Biochemist: The target is a DnaB-like helicase N-terminal domain-containing protein from Caballeronia: MNFESDRFTQAEQRVLACLLQDTRALLRCPNLMPNDFRHGLHGSIFATIRALEKEGQPVNVPSVHAYLCKWWRLTDAGIAAYLQALGAIPVRPPREIGHFAAVMRNGKWT

The starting nanobody, numbered sequentially, is: EVQLVESGGGLVQAGGSLRLSCVASGISASLDFAAWYRQPPGNERDWVATILRTTTKYADSVKGRFTVSRDNAKNTLYLQMNSLEPEDTATYYCWDLLNNIWGQGTLVTVSS

This is the structural model for those sequences.
């Protein structure tokens, strides 16, 4: 992973992990927006998940990677591996995503 | 919500220049992650250029002729188009990648 191990970055990673494992977890964080992510790559992944969900398309590592390549022009080596690593983070999507979303947003807006 | 409005299109002779503008309005309008696409008459939308914060990327067909830039104070994305060719004729669209919002487009016609 190319990011720092601080608590905000870890929360962002775990939000994305939840969504990659179960997209229905998006219903548990209705106020979360792409701009809430501190890291641009994480924001792009979240925006992609929302776009795929809106279009009724599968949300998984291959589909998110394909969307990032086609539309975001993010073709760097290692993005696919990073997405796989995110999807493998042990999380409990419906139970934990709200907590991680709150952590990553801490100090942004009240 | 974010809204995008493109302008600056028109008729220009081959070899000429145009500058397109895309003005973003609304909450969270930043254009930090944005793109230009174009749709030639009767064809699919083709990628032109992308800006990812400070990194810019261009389609091979426009490299060296087109330059994308952004004025954050005005929430405006620009596309400077030089050495225009008839093949550049298209409706040009601005896309906010982060919010998944497209503009309505501005028509560029390049006559020979």
């Amino acid at each position: 992973m190319n990011f720092e191990s601080d608590r905000f970055t870890q929360a962002e990673q775990r939000v994305l992990a939840c969504l990659l494992q179960d997209t229905r977890a998006l219903l548990r964080c209705p106020n979360l927006m792409p701009n809430d992510f501190r890291h641009g790559l994480h924001g792009s992944i979240f925006a992609t998940i929302r776009a795929l969900e809106k279009e009724g398309q599968p949300v998984n590592v291959p589909s998110v990677h394909a969307y990032l390549c086609k539309w975001w022009r993010l073709t760097d080596a290692g993005i696919a591996a990073y997405l796989q690593a995110l999807g493998a983070i042990p999380v409990r999507p419906p139970r934990e995503i709200g907590h991680f979303a709150a952590v990553m947003r801490n100090g942004k807006w009240t | 919500e974010v809204q995008l409005v493109e302008s600056g299109g028109g008729l220009v002779q081959a070899g000429g220049s145009l500058r397109l503008s895309c003005v973003a309005s609304g909450i969270s309008a930043s254009l930090d992650f944005a793109a230009w696409y174009r749709q030639p008459p009767g064809n699919e939308r083709d990628w032109v250029a992308t800006i990812l914060r400070t990194t810019t990327k261009y389609a091979d067909s426009v490299k060296g002729r087109f330059t994308v830039s952004r004025d954050n104070a005005k929430n405006t994305l620009y596309l400077q188009m030089n050495s225009l060719e008839p093949e550049d004729t298209a409706t040009y669209y601005c896309w906010d990648l982060l919010n998944n919002i497209w503009g309505q487009g501005t028509l560029v016609t390049v006559s020979s």

How does it sit?

Structural biologist: The structures and outcomes are all computed, with no affinity measurements behind them. The binder's Phe33, Leu52, Leu97 and Leu98 gather around the target's Trp72. Its Tyr37 and Trp95 meet target Trp71, while Trp47 lies against target Arg73, whose backbone hydrogen-bonds to binder Lys57.

Biochemist: What does the first step, S28Y/N99F, do?

Structural biologist: Predicted affinity rises sharply, making this the baseline. In CDR1, Ser28 only grazes target Asn35, whereas Tyr28 rests on Met33. In CDR3, Asn99 has no stable partner, but Phe99 covers target Pro34. The rings plausibly bury nonpolar surface, though neither substitution can be credited alone.

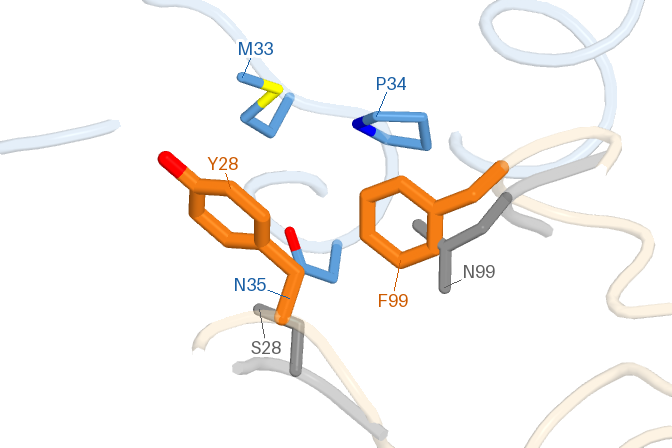
S28Y/N99F near target Met33, Pro34 and Asn35, with old side chains gray, new ones orange and target residues blue. Here and below, any dashes link polar atoms that lie close in one sampled model; only those that persist from model to model count as bonds in the text.

Biochemist: And Y28H/K57F?

Structural biologist: It ranks far worse, with no reliable pose. Histidine offers target Met33 a smaller, more polar ring, and phenylalanine in CDR2 cannot make lysine's hydrogen bond to the target's Arg73 backbone. Either could matter.

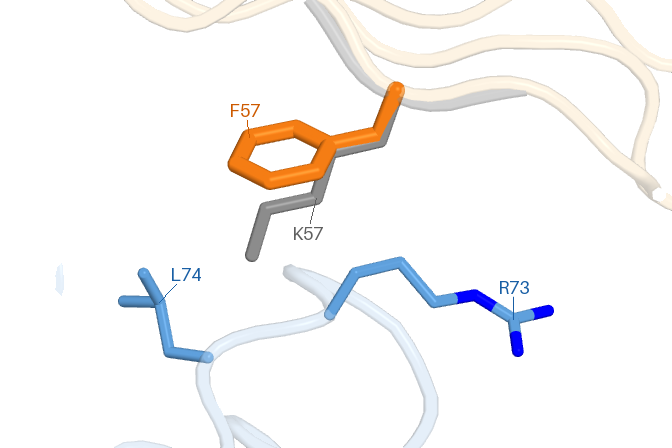
K57F overlaid on the earlier pose, near target Arg73 and Leu74.

Biochemist: What about F33M?

Structural biologist: Predicted affinity falls steeply, and the model cannot place the binder with confidence. Phe33 in CDR1 lies against target Gly40 and Trp72. Methionine is also hydrophobic, so I infer that the flat, rigid ring matters.

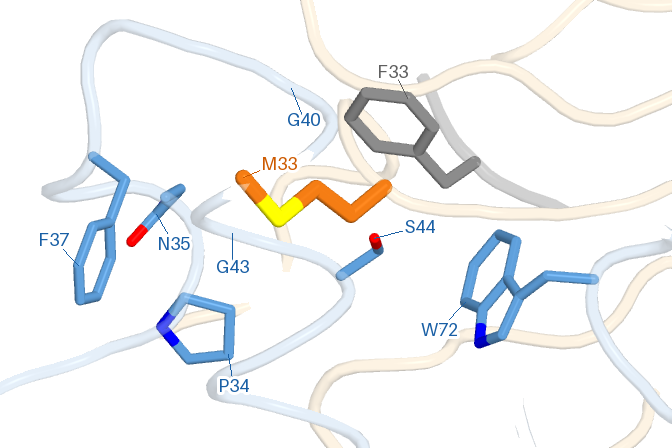
F33M with target Gly40, Gly43, Ser44 and Trp72.

Biochemist: How does T50A fare?

Structural biologist: It scores far below the baseline, and its pose is uncertain. Thr50 in CDR2 only brushes target Trp72 and Arg73, so the contacts hardly explain so large a drop. Its branched side chain may fill space that alanine leaves empty.

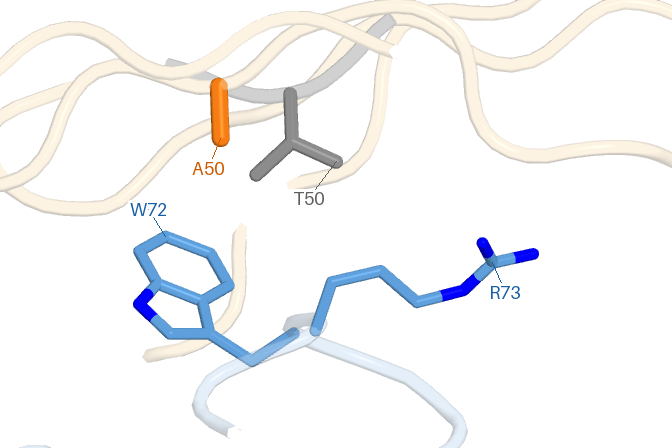
T50A beside target Trp72 and Arg73.

Biochemist: What comes of L52I/F99K?

Structural biologist: The predicted effect is strongly negative, and no dependable pose emerges. Isoleucine moves the branch point of a CDR2 side chain fitted against target Trp72 and Leu74, while lysine replaces the ring on target Pro34 with a charge. Their effects can't be separated.

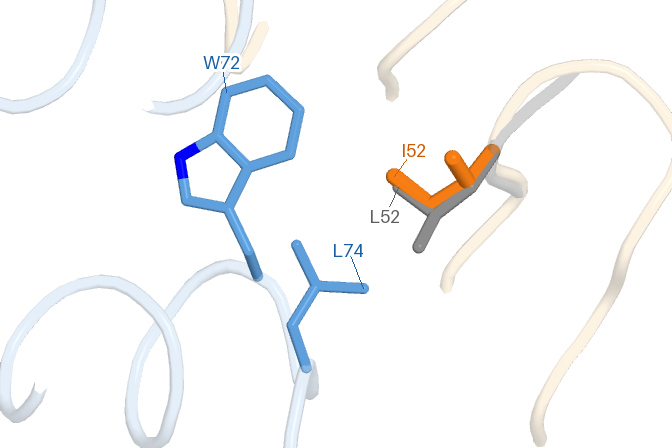
L52I overlaid on the earlier pose, beside target Trp72 and Leu74.

Biochemist: And Y28D/R53K?

Structural biologist: That ranks much worse, without a trustworthy pose. Aspartate trades the ring on target Met33 for a short acid, a poor match for methionine. Lysine keeps the charge of CDR2's Arg53, which skims target Arg38 and Gly40, but has fewer hydrogen-bonding options. Either may contribute.

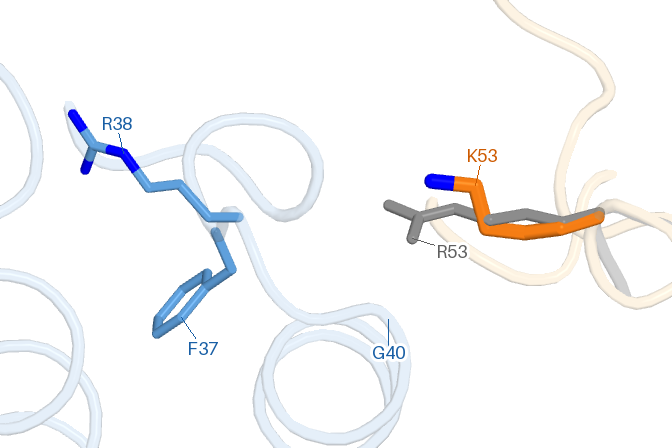
R53K overlaid on the earlier pose, near target Phe37, Arg38 and Gly40.

Biochemist: What happens with L52Y/L98Y?

Structural biologist: Predicted affinity falls a long way, and the placement becomes unclear. Both leucines touch target Trp72, with Leu52 also reaching Leu74 and Leu98 reaching Pro34. Tyrosines would reshape that packing and add hydroxyls.

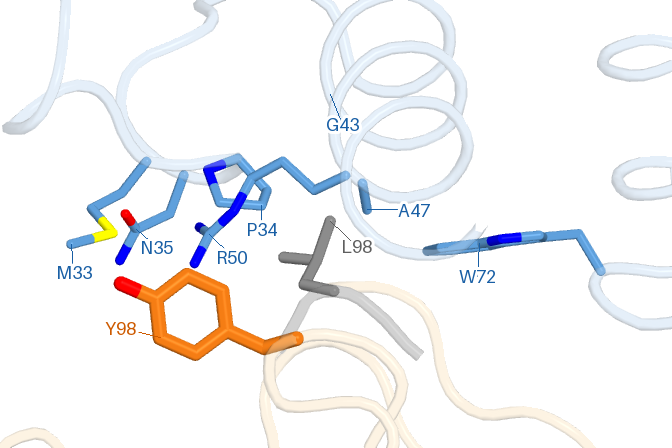
L98Y near target Pro34, Asn35 and Trp72.

Biochemist: And L98Y alone?

Structural biologist: It also scores far below the baseline, with no settled pose. This CDR3 substitution is enough to upset the present design, perhaps by disturbing the fit against target Pro34 and Trp72.

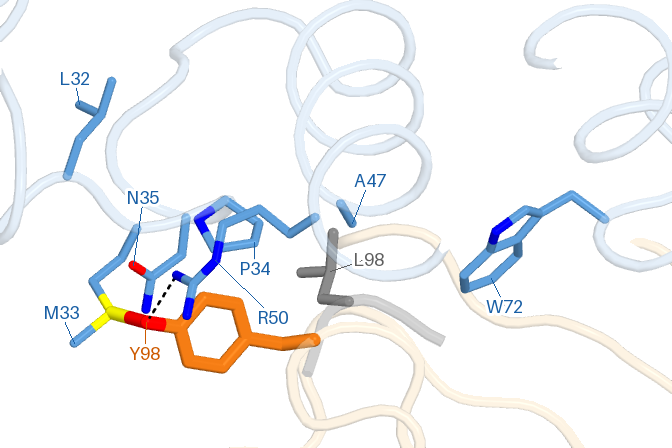
L98Y with target Met33, Pro34, Ala47 and Trp72.

Biochemist: Where does F33V/L97K land?

Structural biologist: It ranks far worse and yields no convincing pose. Valine removes the ring on target Gly40 and Trp72, and lysine brings a charge where CDR3's Leu97 meets that same tryptophan. Both could be costly.

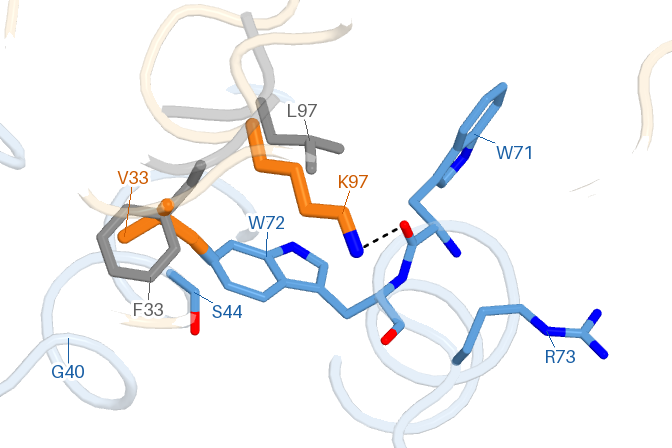
F33V/L97K near target Gly40, Trp71 and Trp72.

Biochemist: How about Y28I/L97V?

Structural biologist: The predicted effect is heavily negative, leaving the pose in doubt. Both replacements are hydrophobic but shorter, so they may fall short of target Met33 and Trp72, respectively.

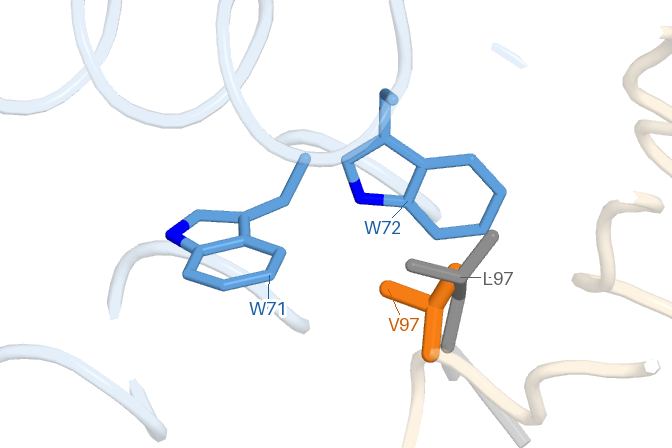
L97V beside target Trp71 and Trp72.

Biochemist: What does T50S/N100S give?

Structural biologist: Predicted affinity falls markedly. Ser50 still grazes target Arg73 but no longer Trp72. In CDR3, Asn100 skims target Ala51, Lys54 and Tyr67, whereas Ser100 hydrogen-bonds to Tyr67. Binder Trp102 gains target Trp71, and binder Leu52 loses Leu74. These mixed changes don't explain the drop, though losing threonine's methyl would fit the alanine result.

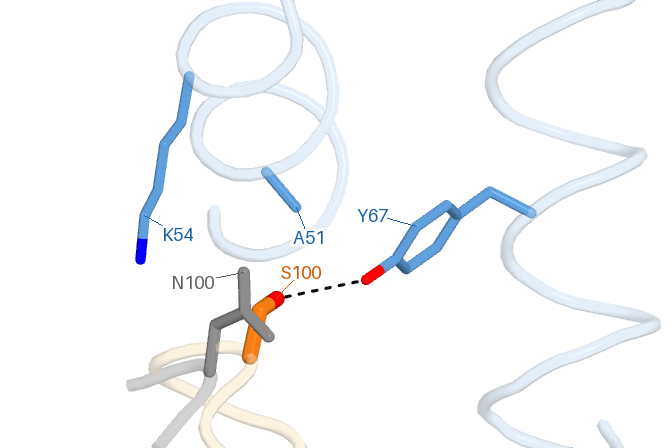
N100S near target Ala51, Lys54 and Tyr67.

Biochemist: And L97M/F99Q?

Structural biologist: It ranks better and becomes the baseline. Met97 keeps leucine's contact with target Trp72, while Gln99 exchanges packing on Pro34 for a hydrogen bond to target Asn35. Binder Tyr37 and Arg53 gain hydrogen bonds to the backbones of target Trp71 and Arg38, respectively. Binder Trp102 settles against Trp71, although Leu52 loses target Leu74. Flexible methionine and a paired amide may let the interface seat better, but neither is isolated.

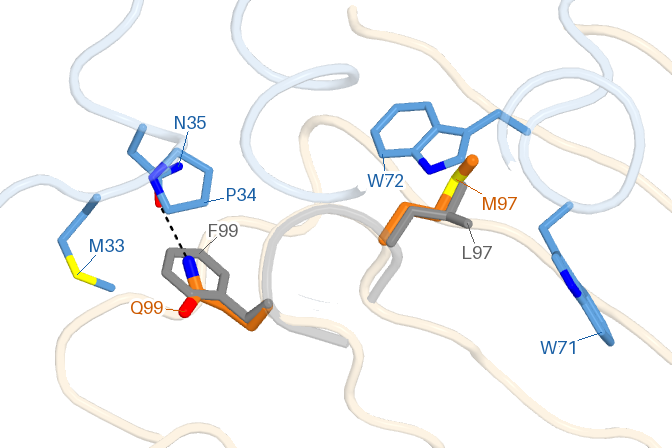
L97M/F99Q with target Pro34, Asn35, Trp71 and Trp72.

Biochemist: What about T50V?

Structural biologist: Predicted affinity rises, and the substitution is carried forward. Threonine only brushes target Arg73, but valine sits against it. Swapping a hydroxyl for a methyl preserves the branched shape and probably suits the nonpolar stretch of the arginine.

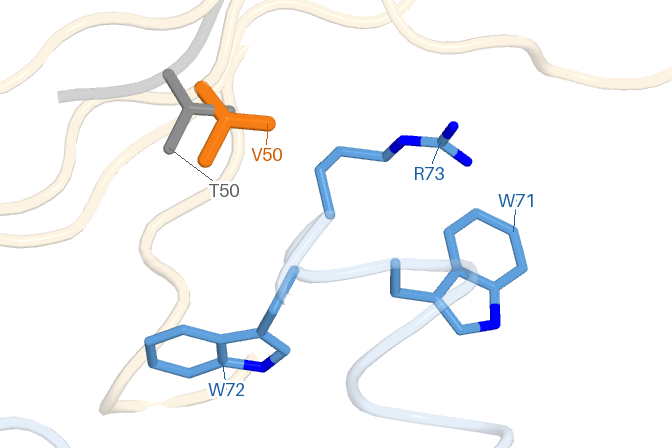
T50V beside target Trp71, Trp72 and Arg73.

Biochemist: How does N100Q do?

Structural biologist: It scores far below the baseline. Asn100 lightly touches target Ala51 and Tyr67, while the longer glutamine presses on Ala51 and hydrogen-bonds to Tyr67. The added contacts don't explain the loss. Asparagine may help shape the loop, which would also fit the serine variant.

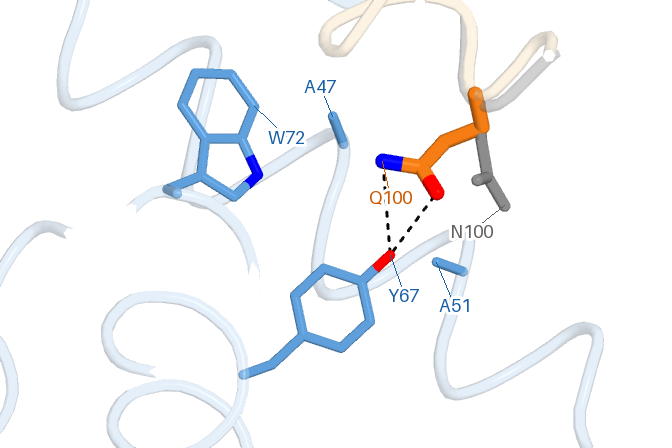
N100Q near target Ala47, Ala51 and Tyr67.

Biochemist: And Y28V/L98Y?

Structural biologist: It ranks about level, so the baseline stays. Tyr28 by now only grazes target Asn35, and Val28 has no lasting contact. Tyr98 retains target Pro34 and Trp72, adds Asn35 and Gly43, and hydrogen-bonds to the Gly40 backbone. Binder Trp95 gains target Tyr67, but Gln99 loses its bond to Asn35, so gains and losses may cancel. Tyrosine can fit here after all, apparently depending on the rest of the binder.

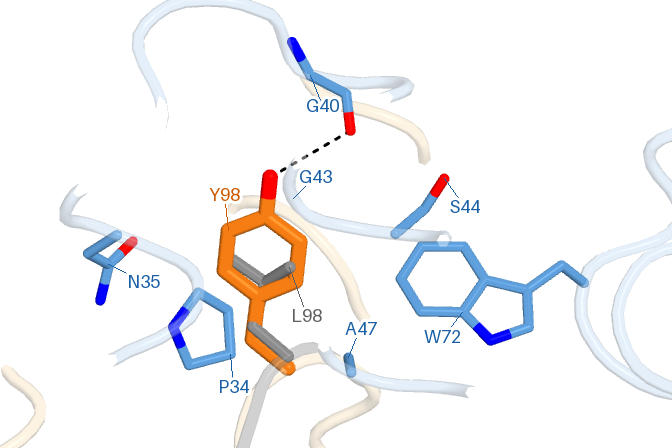
L98Y with target Pro34, Asn35, Gly40, Gly43 and Trp72.

Biochemist: What does V50L/M97W do?

Structural biologist: The predicted effect is strongly negative, with no credible pose. Both enlarge side chains already against the target, Val50 on Arg73 and Met97 on Trp72. Crowding at either is plausible.

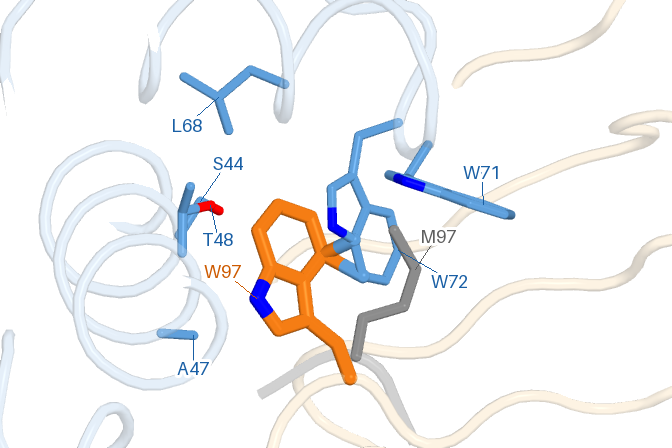
M97W near target Ser44, Ala47, Trp71 and Trp72.

Biochemist: Which design comes out best?

Structural biologist: The one carrying S28Y/T50V/L97M/N99Q, which ranks far better than the start and has a confidently predicted interface. Its sequence is: EVQLVESGGGLVQAGGSLRLSCVASGIYASLDFAAWYRQPPGNERDWVAVILRTTTKYADSVKGRFTVSRDNAKNTLYLQMNSLEPEDTATYYCWDMLQNIWGQGTLVTVSS

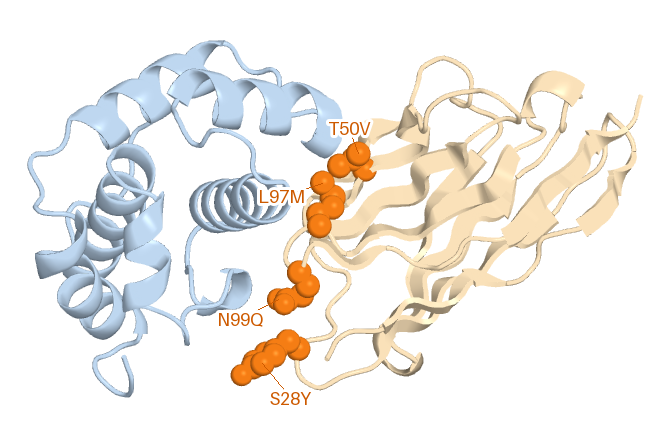
The final complex, with the target pale blue, the binder pale orange and side chains differing from the start as orange spheres.

Biochemist: So what does this target want from a binder?

Structural biologist: The predictions favor nonpolar packing around its Trp72, from an aromatic Phe33, leucines at 52 and 98, and a flexible Met97. Its Trp71 takes the binder's aromatic Tyr37, Trp95 and Trp102, and its Arg73 takes Trp47 and a small, branched Val50. The favored hydrogen bonds run from binder Lys57 and Tyr37 to the Arg73 and Trp71 backbones, and from Gln99 to target Asn35. Binder position 28 looks less essential in the final setting.

The predictions argue against losing the Phe33 ring, shrinking position 50 or replacing Asn100, even for an extra hydrogen bond. Tyr98 is at best neutral, and charge, extra bulk or a shorter side chain at 97 is suspect, though the evidence there comes only from paired substitutions.